The target is a DNA-binding response regulator, or possibly just one domain of it. The binding site spans helical surfaces and neighboring loops, a largely hydrophobic patch with several polar and acidic residues.

Target sequence: MAKKNILVIEDNHAILDVITLILESEAFNVAGLNKGADFIDHVQEFNPDVIIMDIMLPDIDGRVLLKELKETPSTSHIPVLMISARYNSTNYTLDGISADDFMAKPFNIDELMDKIYALLKK

The binder is a nanobody of 118 residues, numbered sequentially rather than by an antibody scheme.

Starting sequence: ELQLVESGGGLVQAGGSLTVSCAASGRTSSIHMMGWSRQAPGKERELVAVIDSGGLPVYADTVKGRFTISRDNAKNTLYLQMNSLKPEDTAMYYCAAWDASDIWKAYWGQGTQVTVSG

This is the structural model for those sequences.
């Protein structure tokens, strides 16, 4: 069974470590980024099957990265799970561009895995 | 402030078992996830097990099948039962907690040493 690639963009190292542990326990290949710099290059190099992305990053709003991803023909097909501690205050849509799914922080392990498997079926 | 205190570390023979524990005190009401990390001499700290508030555990591949994480909600205490210990399990073991009310902050204990000889 070929392993799926998950790219996680999360500036909080403690949260990134937890997400990475959970995903690796399910036999995914995981790469992590702590900031938005060179995002498209990292996506093209890693070739993720799903992207998990925080809205609040130290260098850029994650919704700007989402827009760039969806507007780039070579990456626009990749499903994105947006995560945020400020779910209700952000209206995560930017210029009509929506993520494929959304998850609030804090999250349960089952919730993360259910959303990842749902995105992989699309 | 949330405080975490580890205990139960010590010297154990290869193939042996040991349980370490972590007592949480202070602002414990909103702890969401707890876990164990370890740091071996000359290596980076690594997260080896986590358990959420519902009791669902996750393990790193290096310890899966040998270690069991559990929590006693009544005592605000986290446990790590370590079986089939190997010399490479030698490390300082740190308790961690992630607070639901402040998801940007992880709390760490000062650690308990586990040394596996043989």
């Amino acid at each position: 069974m070929a392993k799926k690639n998950i790219l996680v963009i999360e500036d909080n190292h403690a949260i990134l470590d937890v997400i990475t542990l959970i995903l690796e326990s399910e036999a995914f290949n995981v790469a992590g980024l702590n900031k938005g710099a060179d995002f498209i290059d990292h996506v093209q190099e890693f070739n993720p099957d799903v992207i998990i992305m925080d809205i609040m990053l130290p260098d850029i709003d994650g919704r700007v990265l989402l827009k760039e991803l969806k507007e780039t023909p070579s990456t626009s097909h990749i499903p994105v799970l947006m995560i945020s501690a400020r779910y209700n205050s952000t209206n995560y849509t930017l210029d009509g561009i929506s993520a494929d799914d959304f998850m609030a922080k804090p999250f349960n392990i089952d919730e993360l895995m259910d959303k990842i498997y749902a995105l992989l079926k699309k | 402030e949330l405080q975490l205190v580890e205990s139960g570390g010590g010297l154990v023979q290869a193939g042996g078992s040991l349980t370490v524990s972590c007592a949480a005190s202070g602002r414990t009401s909103s702890i969401h996830m707890m876990g164990w990390s370890r740091q071996a001499p000359g290596k980076e700290r690594e997260l080896v097990a986590v358990i959420d508030s519902g009791g669902l555990p996750v393990y790193a591949d290096t310890v899966k099948g040998r270690f069991t994480i559990s929590r006693d909600n009544a005592k605000n205490t986290l446990y790590l039962q370590m079986n089939s210990l190997k010399p490479e399990d030698t490390a300082m073991y740190y308790c961690a907690a992630w607070d639901a009310s402040d998801i940007w902050k992880a709390y760490w204990g000062q650690g308990t040493q586990v040394t596996v000889s043989g």

Every structure here is a computed model, and every binding outcome is a prediction rather than a measurement. Each candidate is compared with the baseline, the best design up to that point.

## Candidate 1: I103P

When I103P is introduced into CDR3, predicted binding improves. Isoleucine only grazes target N12, I15 and A85, and proline grazes just the first two. Elsewhere, binder D52 gains contact with target N108 but nears the like-charged D110. These contacts offer no clear explanation, though proline may steady the loop. This becomes the baseline.

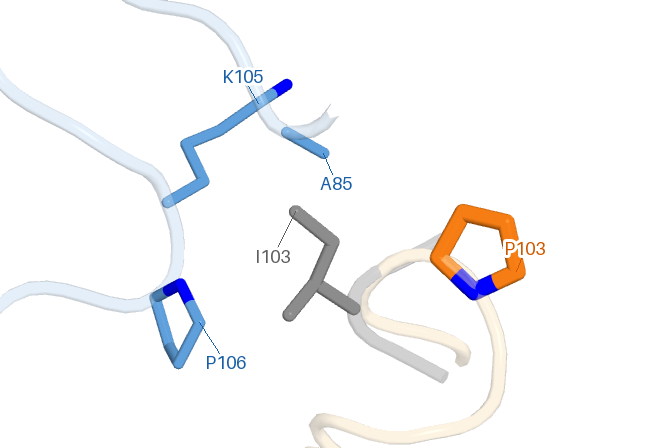
I103P beside target A85, K105 and P106, with the old side chain gray, the new one orange and target residues blue. Throughout, dashed lines are the polar contacts of just the one model drawn; the text goes by what most predictions agree on, which may be fewer bonds.

## Candidate 2: D52Q and W98F

The modeled interaction is essentially unaffected by D52Q in CDR2 with W98F in CDR3. Glutamine adds a hydrogen bond to the target's F107 backbone. Phenylalanine still rests against target A14 and V18 but loses tryptophan's hydrogen bond to A14, and binder L56 loses its packing. Gains and losses may cancel, and the baseline stays.

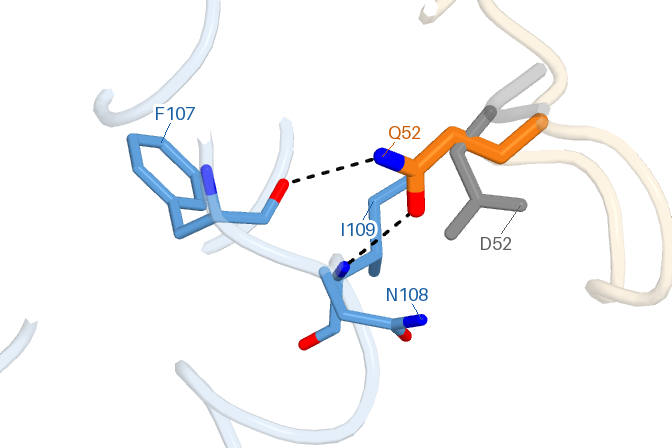
D52Q with target F107, N108 and I109.

## Candidate 3: H32Y and D52T

If H32Y in CDR1 and D52T are introduced, binding is expected to weaken sharply. In the baseline, H32 and D52 hydrogen-bond to the target backbone at F107 and I109, respectively. The variant cannot be placed reliably on the target, so its contacts are unknown and neither mutation can be singled out.

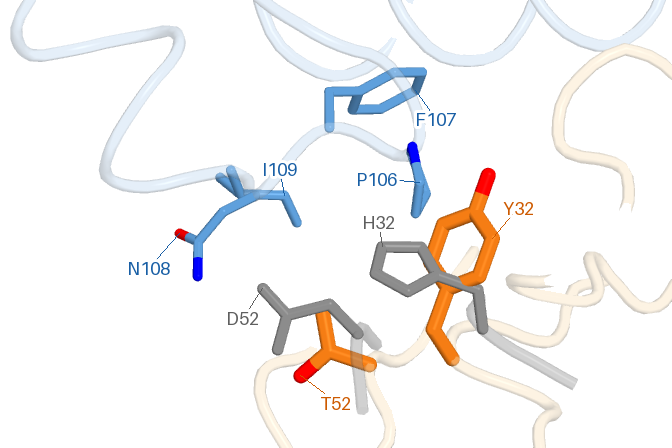
H32Y and D52T with target P106, F107, N108 and I109.

## Candidate 4: V58L and W98I

After V58L in CDR2 and W98I, computed affinity is much lower. Valine nestles against target L21, I22 and I109, whereas leucine loses L21. Isoleucine at 98 merely brushes target V18, giving up tryptophan's packing and hydrogen bond. Both swaps stay hydrophobic, which suggests that shape matters too.

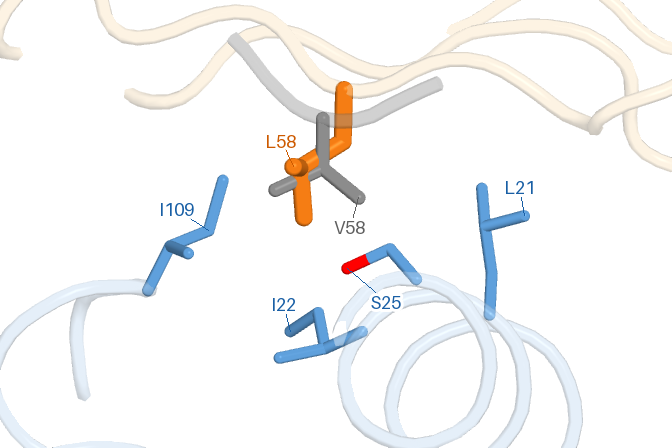
V58L among target L21, I22, S25 and I109.

## Candidate 5: P103W

P103W seems to leave predicted affinity intact. Tryptophan trades proline's glancing contacts for packing against target A85, while binder M33 loses touch with target I109. The position apparently has room for bulk without rewarding it, and the baseline keeps proline.

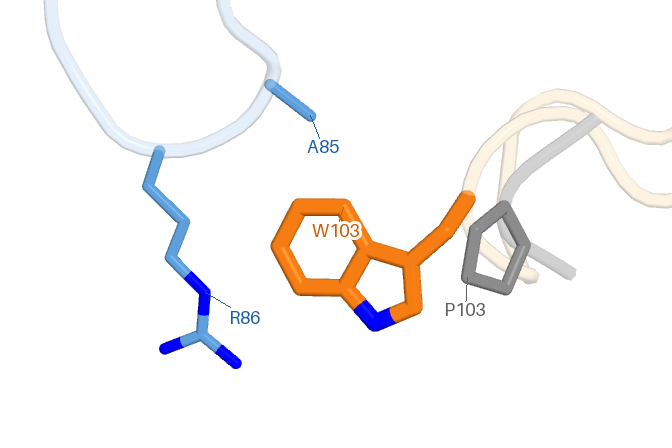
P103W near target A85 and R86.

## Candidate 6: H32M and V58L

With H32M and V58L, the nanobody is predicted to bind far more weakly than the baseline. Methionine still touches target P106 but loses histidine's packing and hydrogen bond at F107. Leucine again misses target L21, and binder D52 loses its bond to the target's I109 backbone. Either mutation could be responsible.

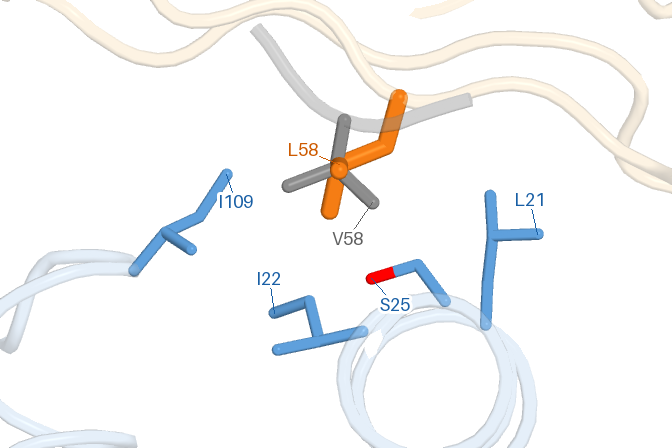
V58L beside target L21, I22, S25 and I109.

## Candidate 7: H32L and L56W

When H32L and the CDR2 mutation L56W enter the baseline, predicted binding declines steeply. Leucine at 32 keeps target P106 but loses F107, having no side-chain group that can hydrogen-bond. Tryptophan at 56 keeps target I109 but loses D110. The missing histidine is a plausible cause, though it is not tested alone.

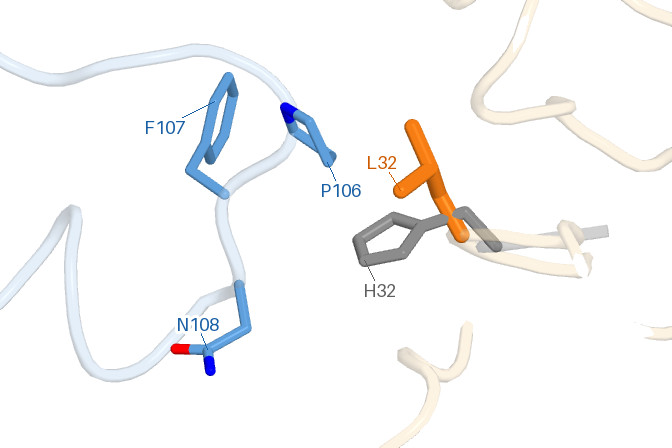
H32L with target P106, F107 and N108.

## Candidate 8: L56R and W104M

The modeled interaction benefits from L56R together with W104M in CDR3. Arginine preserves leucine's packing against target I109 and D110 and adds salt bridges to E26 and D110. Methionine exchanges tryptophan's contacts with target I15 and F107 for K105, keeps P106, and hydrogen-bonds through its backbone to N12.

Matching an acidic patch with a positive charge is an appealing explanation, but the credit belongs to the pair. Both mutations join the baseline.

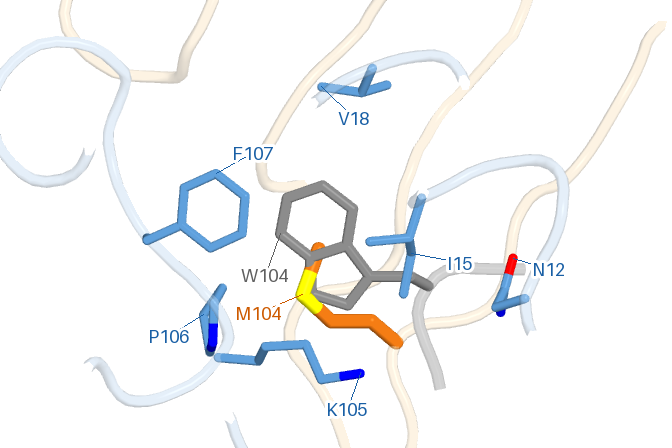
W104M with target N12, I15, V18, K105, P106 and F107.

## Candidate 9: R56M and W98D

If R56M and W98D are introduced, binding is predicted to weaken. Methionine retains the packing at 56 but cannot form salt bridges. Aspartate abandons target A14 and V18, a nonpolar surface ill suited to a charge, and only skims P106. Binder M33 also shifts from target V18 to I109.

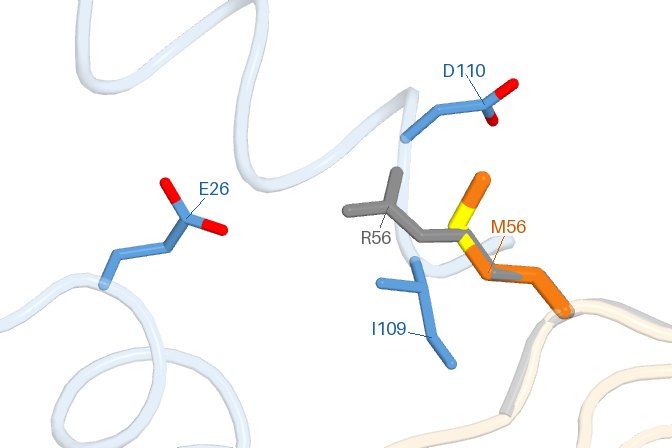
R56M beside target E26, I109 and D110.

## Candidate 10: R56K and D102T

After R56K and the CDR3 mutation D102T, computed affinity is about the same. Lysine keeps the salt bridge to target D110 but not to E26. Threonine reaches target A85, where aspartate had no lasting contact. Lysine's charge may suffice, or the new packing may offset a loss. Neither mutation is kept.

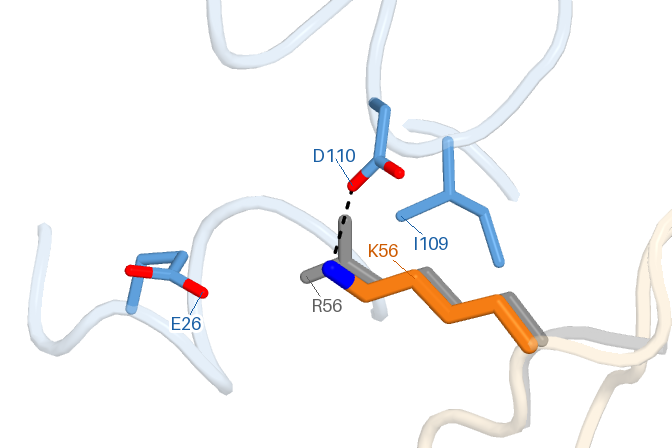
R56K beside target E26, I109 and D110.

## Candidate 11: M33D

M33D in CDR1 seems to diminish predicted affinity greatly. Methionine lies against target V18, which aspartate hardly reaches, and neighboring binder H32 loses its hydrogen bond to target F107. A short, charged side chain probably fits this hydrophobic spot poorly and unsettles its neighbor as well.

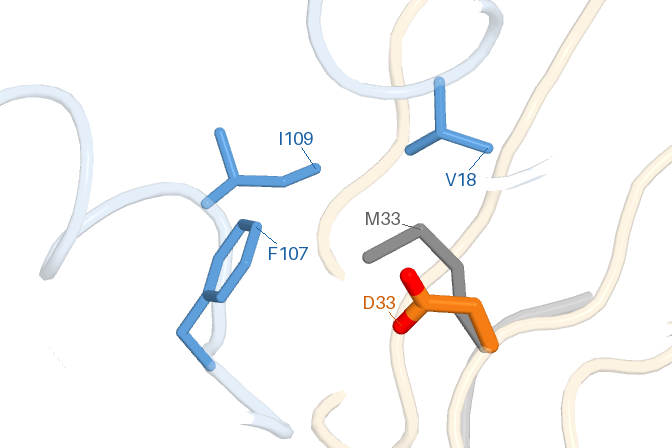
M33D with target V18, F107 and I109.

## Candidate 12: Y59D

With Y59D in CDR2, the nanobody is expected to bind about as strongly as the baseline. Tyrosine and aspartate both just skim target L21 and S25, so there is probably little to gain or lose. Tyrosine stays.

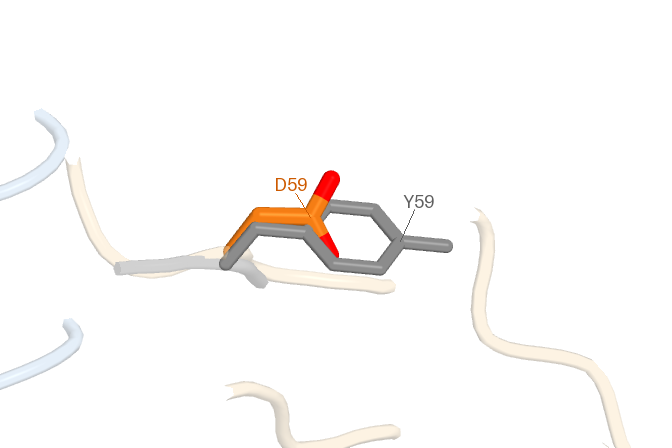
Y59D, with no target residue close enough to be drawn.

## Candidate 13: V50W

When V50W is introduced into CDR2, predicted binding falls sharply. Valine sits against target L21, while tryptophan contacts V18 instead. Binder M33 loses its own hold on V18, although binder W98 picks up target I15. The large ring likely disrupts a closely fitted hydrophobic cluster.

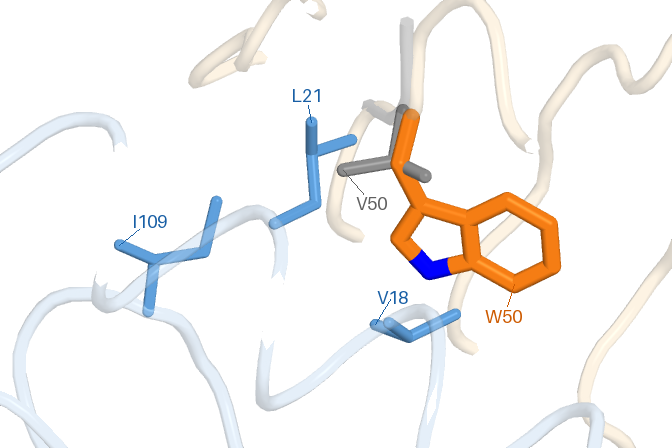
V50W among target V18, L21 and I109.

## Candidate 14: V58L and D102M

The modeled interaction suffers badly with V58L and D102M. Methionine gains packing against target A85 and R86, but leucine once more loses L21, and binder D52 loses its hydrogen bond to target I109. Every V58L pairing so far does much worse, which casts suspicion on leucine without isolating it.

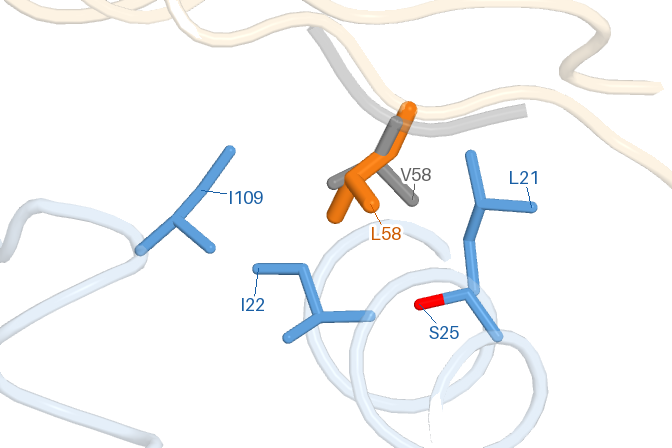
V58L with target L21, I22, S25 and I109.

## Candidate 15: V58I and M104W

If V58I and M104W are introduced, binding is expected to weaken. Isoleucine keeps all of valine's partners and adds target S25. Tryptophan regains target I15 and F107 while losing K105. The contacts do not explain the decline, and they show that touching more residues need not help.

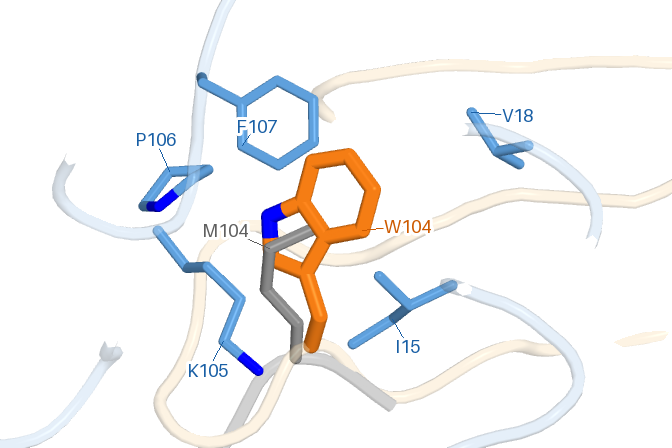
M104W with target I15, V18, K105, P106 and F107.

## Candidate 16: W98R and D102R

After W98R and D102R, computed affinity is far lower. No trustworthy bound arrangement emerges. In the baseline, W98 covers target A14 and V18 while D102 has no steady partner, so placing a charge at 98 is a reasonable but unproven suspect.

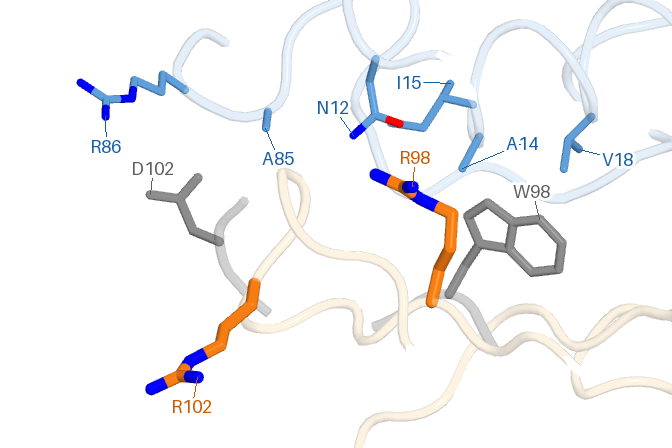
W98R and D102R laid onto the earlier design's pose, with target N12, A14, I15, V18, A85 and R86.

## Candidate 17: D102S and P103D

D102S with P103D seems to enhance predicted affinity. Position 102 has no stable contact before or after, while aspartate at 103 settles against target A85, where proline had no steady partner. Tryptophan reached A85 earlier without benefit, so loop shape or the relocated charge may matter more. Both mutations join the baseline.

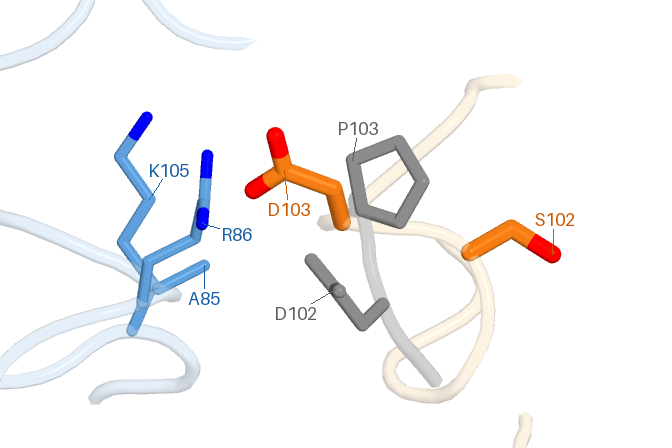
P103D and D102S near target A85, R86 and K105.

## Candidate 18: H32N and D103P

With H32N and D103P, the nanobody is predicted to bind more weakly than the baseline. Asparagine preserves the hydrogen bond to target F107 but loses histidine's packing against P106 and F107 and its bond to N108. Binder S53 also loses its bond to N108, and proline only grazes target I15 and A85. Either mutation may contribute, and neither is kept.

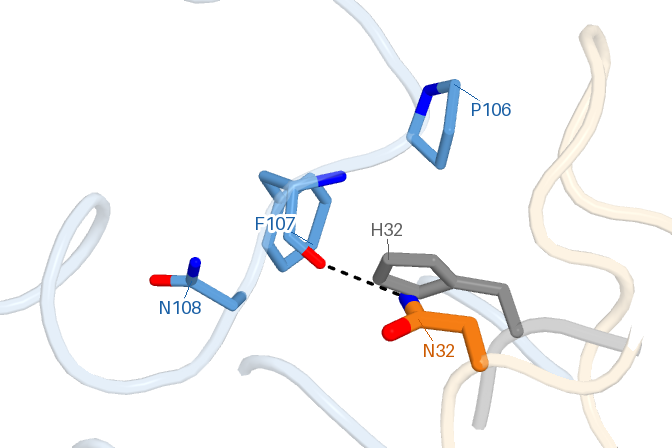
H32N with target P106, F107 and N108.

## What the target favors

The best design overall is candidate 17, which carries L56R, D102S, I103D and W104M relative to the start. It is predicted to bind far better than the starting nanobody, and its interface is modeled with confidence.

Final sequence: ELQLVESGGGLVQAGGSLTVSCAASGRTSSIHMMGWSRQAPGKERELVAVIDSGGRPVYADTVKGRFTISRDNAKNTLYLQMNSLKPEDTAMYYCAAWDASSDMKAYWGQGTQVTVSG

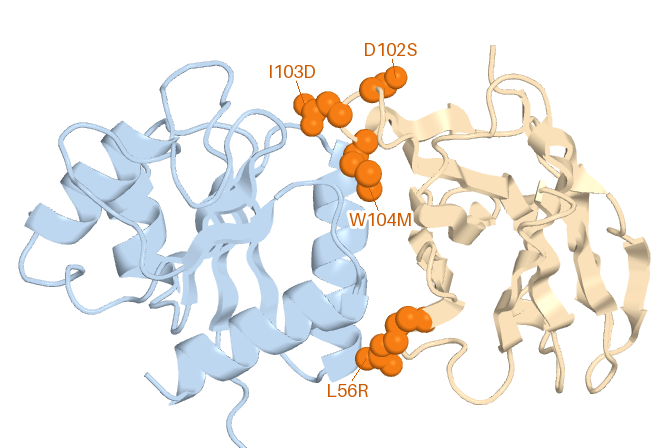
The whole final complex, with the target pale blue, the binder pale orange and side chains that differ from the start as orange spheres.

The predictions favor a closely fitted hydrophobic surface over target A14, V18, L21 and I22. The binder supplies it with methionine at 33, compact valines at 50 and 58, an aromatic ring at 98, and framework L47, which is never varied. Along target P106 to I109, they favor packing combined with hydrogen bonds: binder H32 and D52 provide both, and S53 adds a bond. A positive side chain at binder position 56 appears to suit target E26 and D110. In CDR3, the preferred combination is S102, D103 and M104, though 102 and 103 accept varied side chains, and peripheral position 59 in CDR2 tolerates aspartate.

The clearest things to avoid in these models are aspartate at 33 and a bulky ring at 50, each tested alone. Paired mutations also argue against replacing H32, enlarging V58 or giving up the aromatic ring at 98.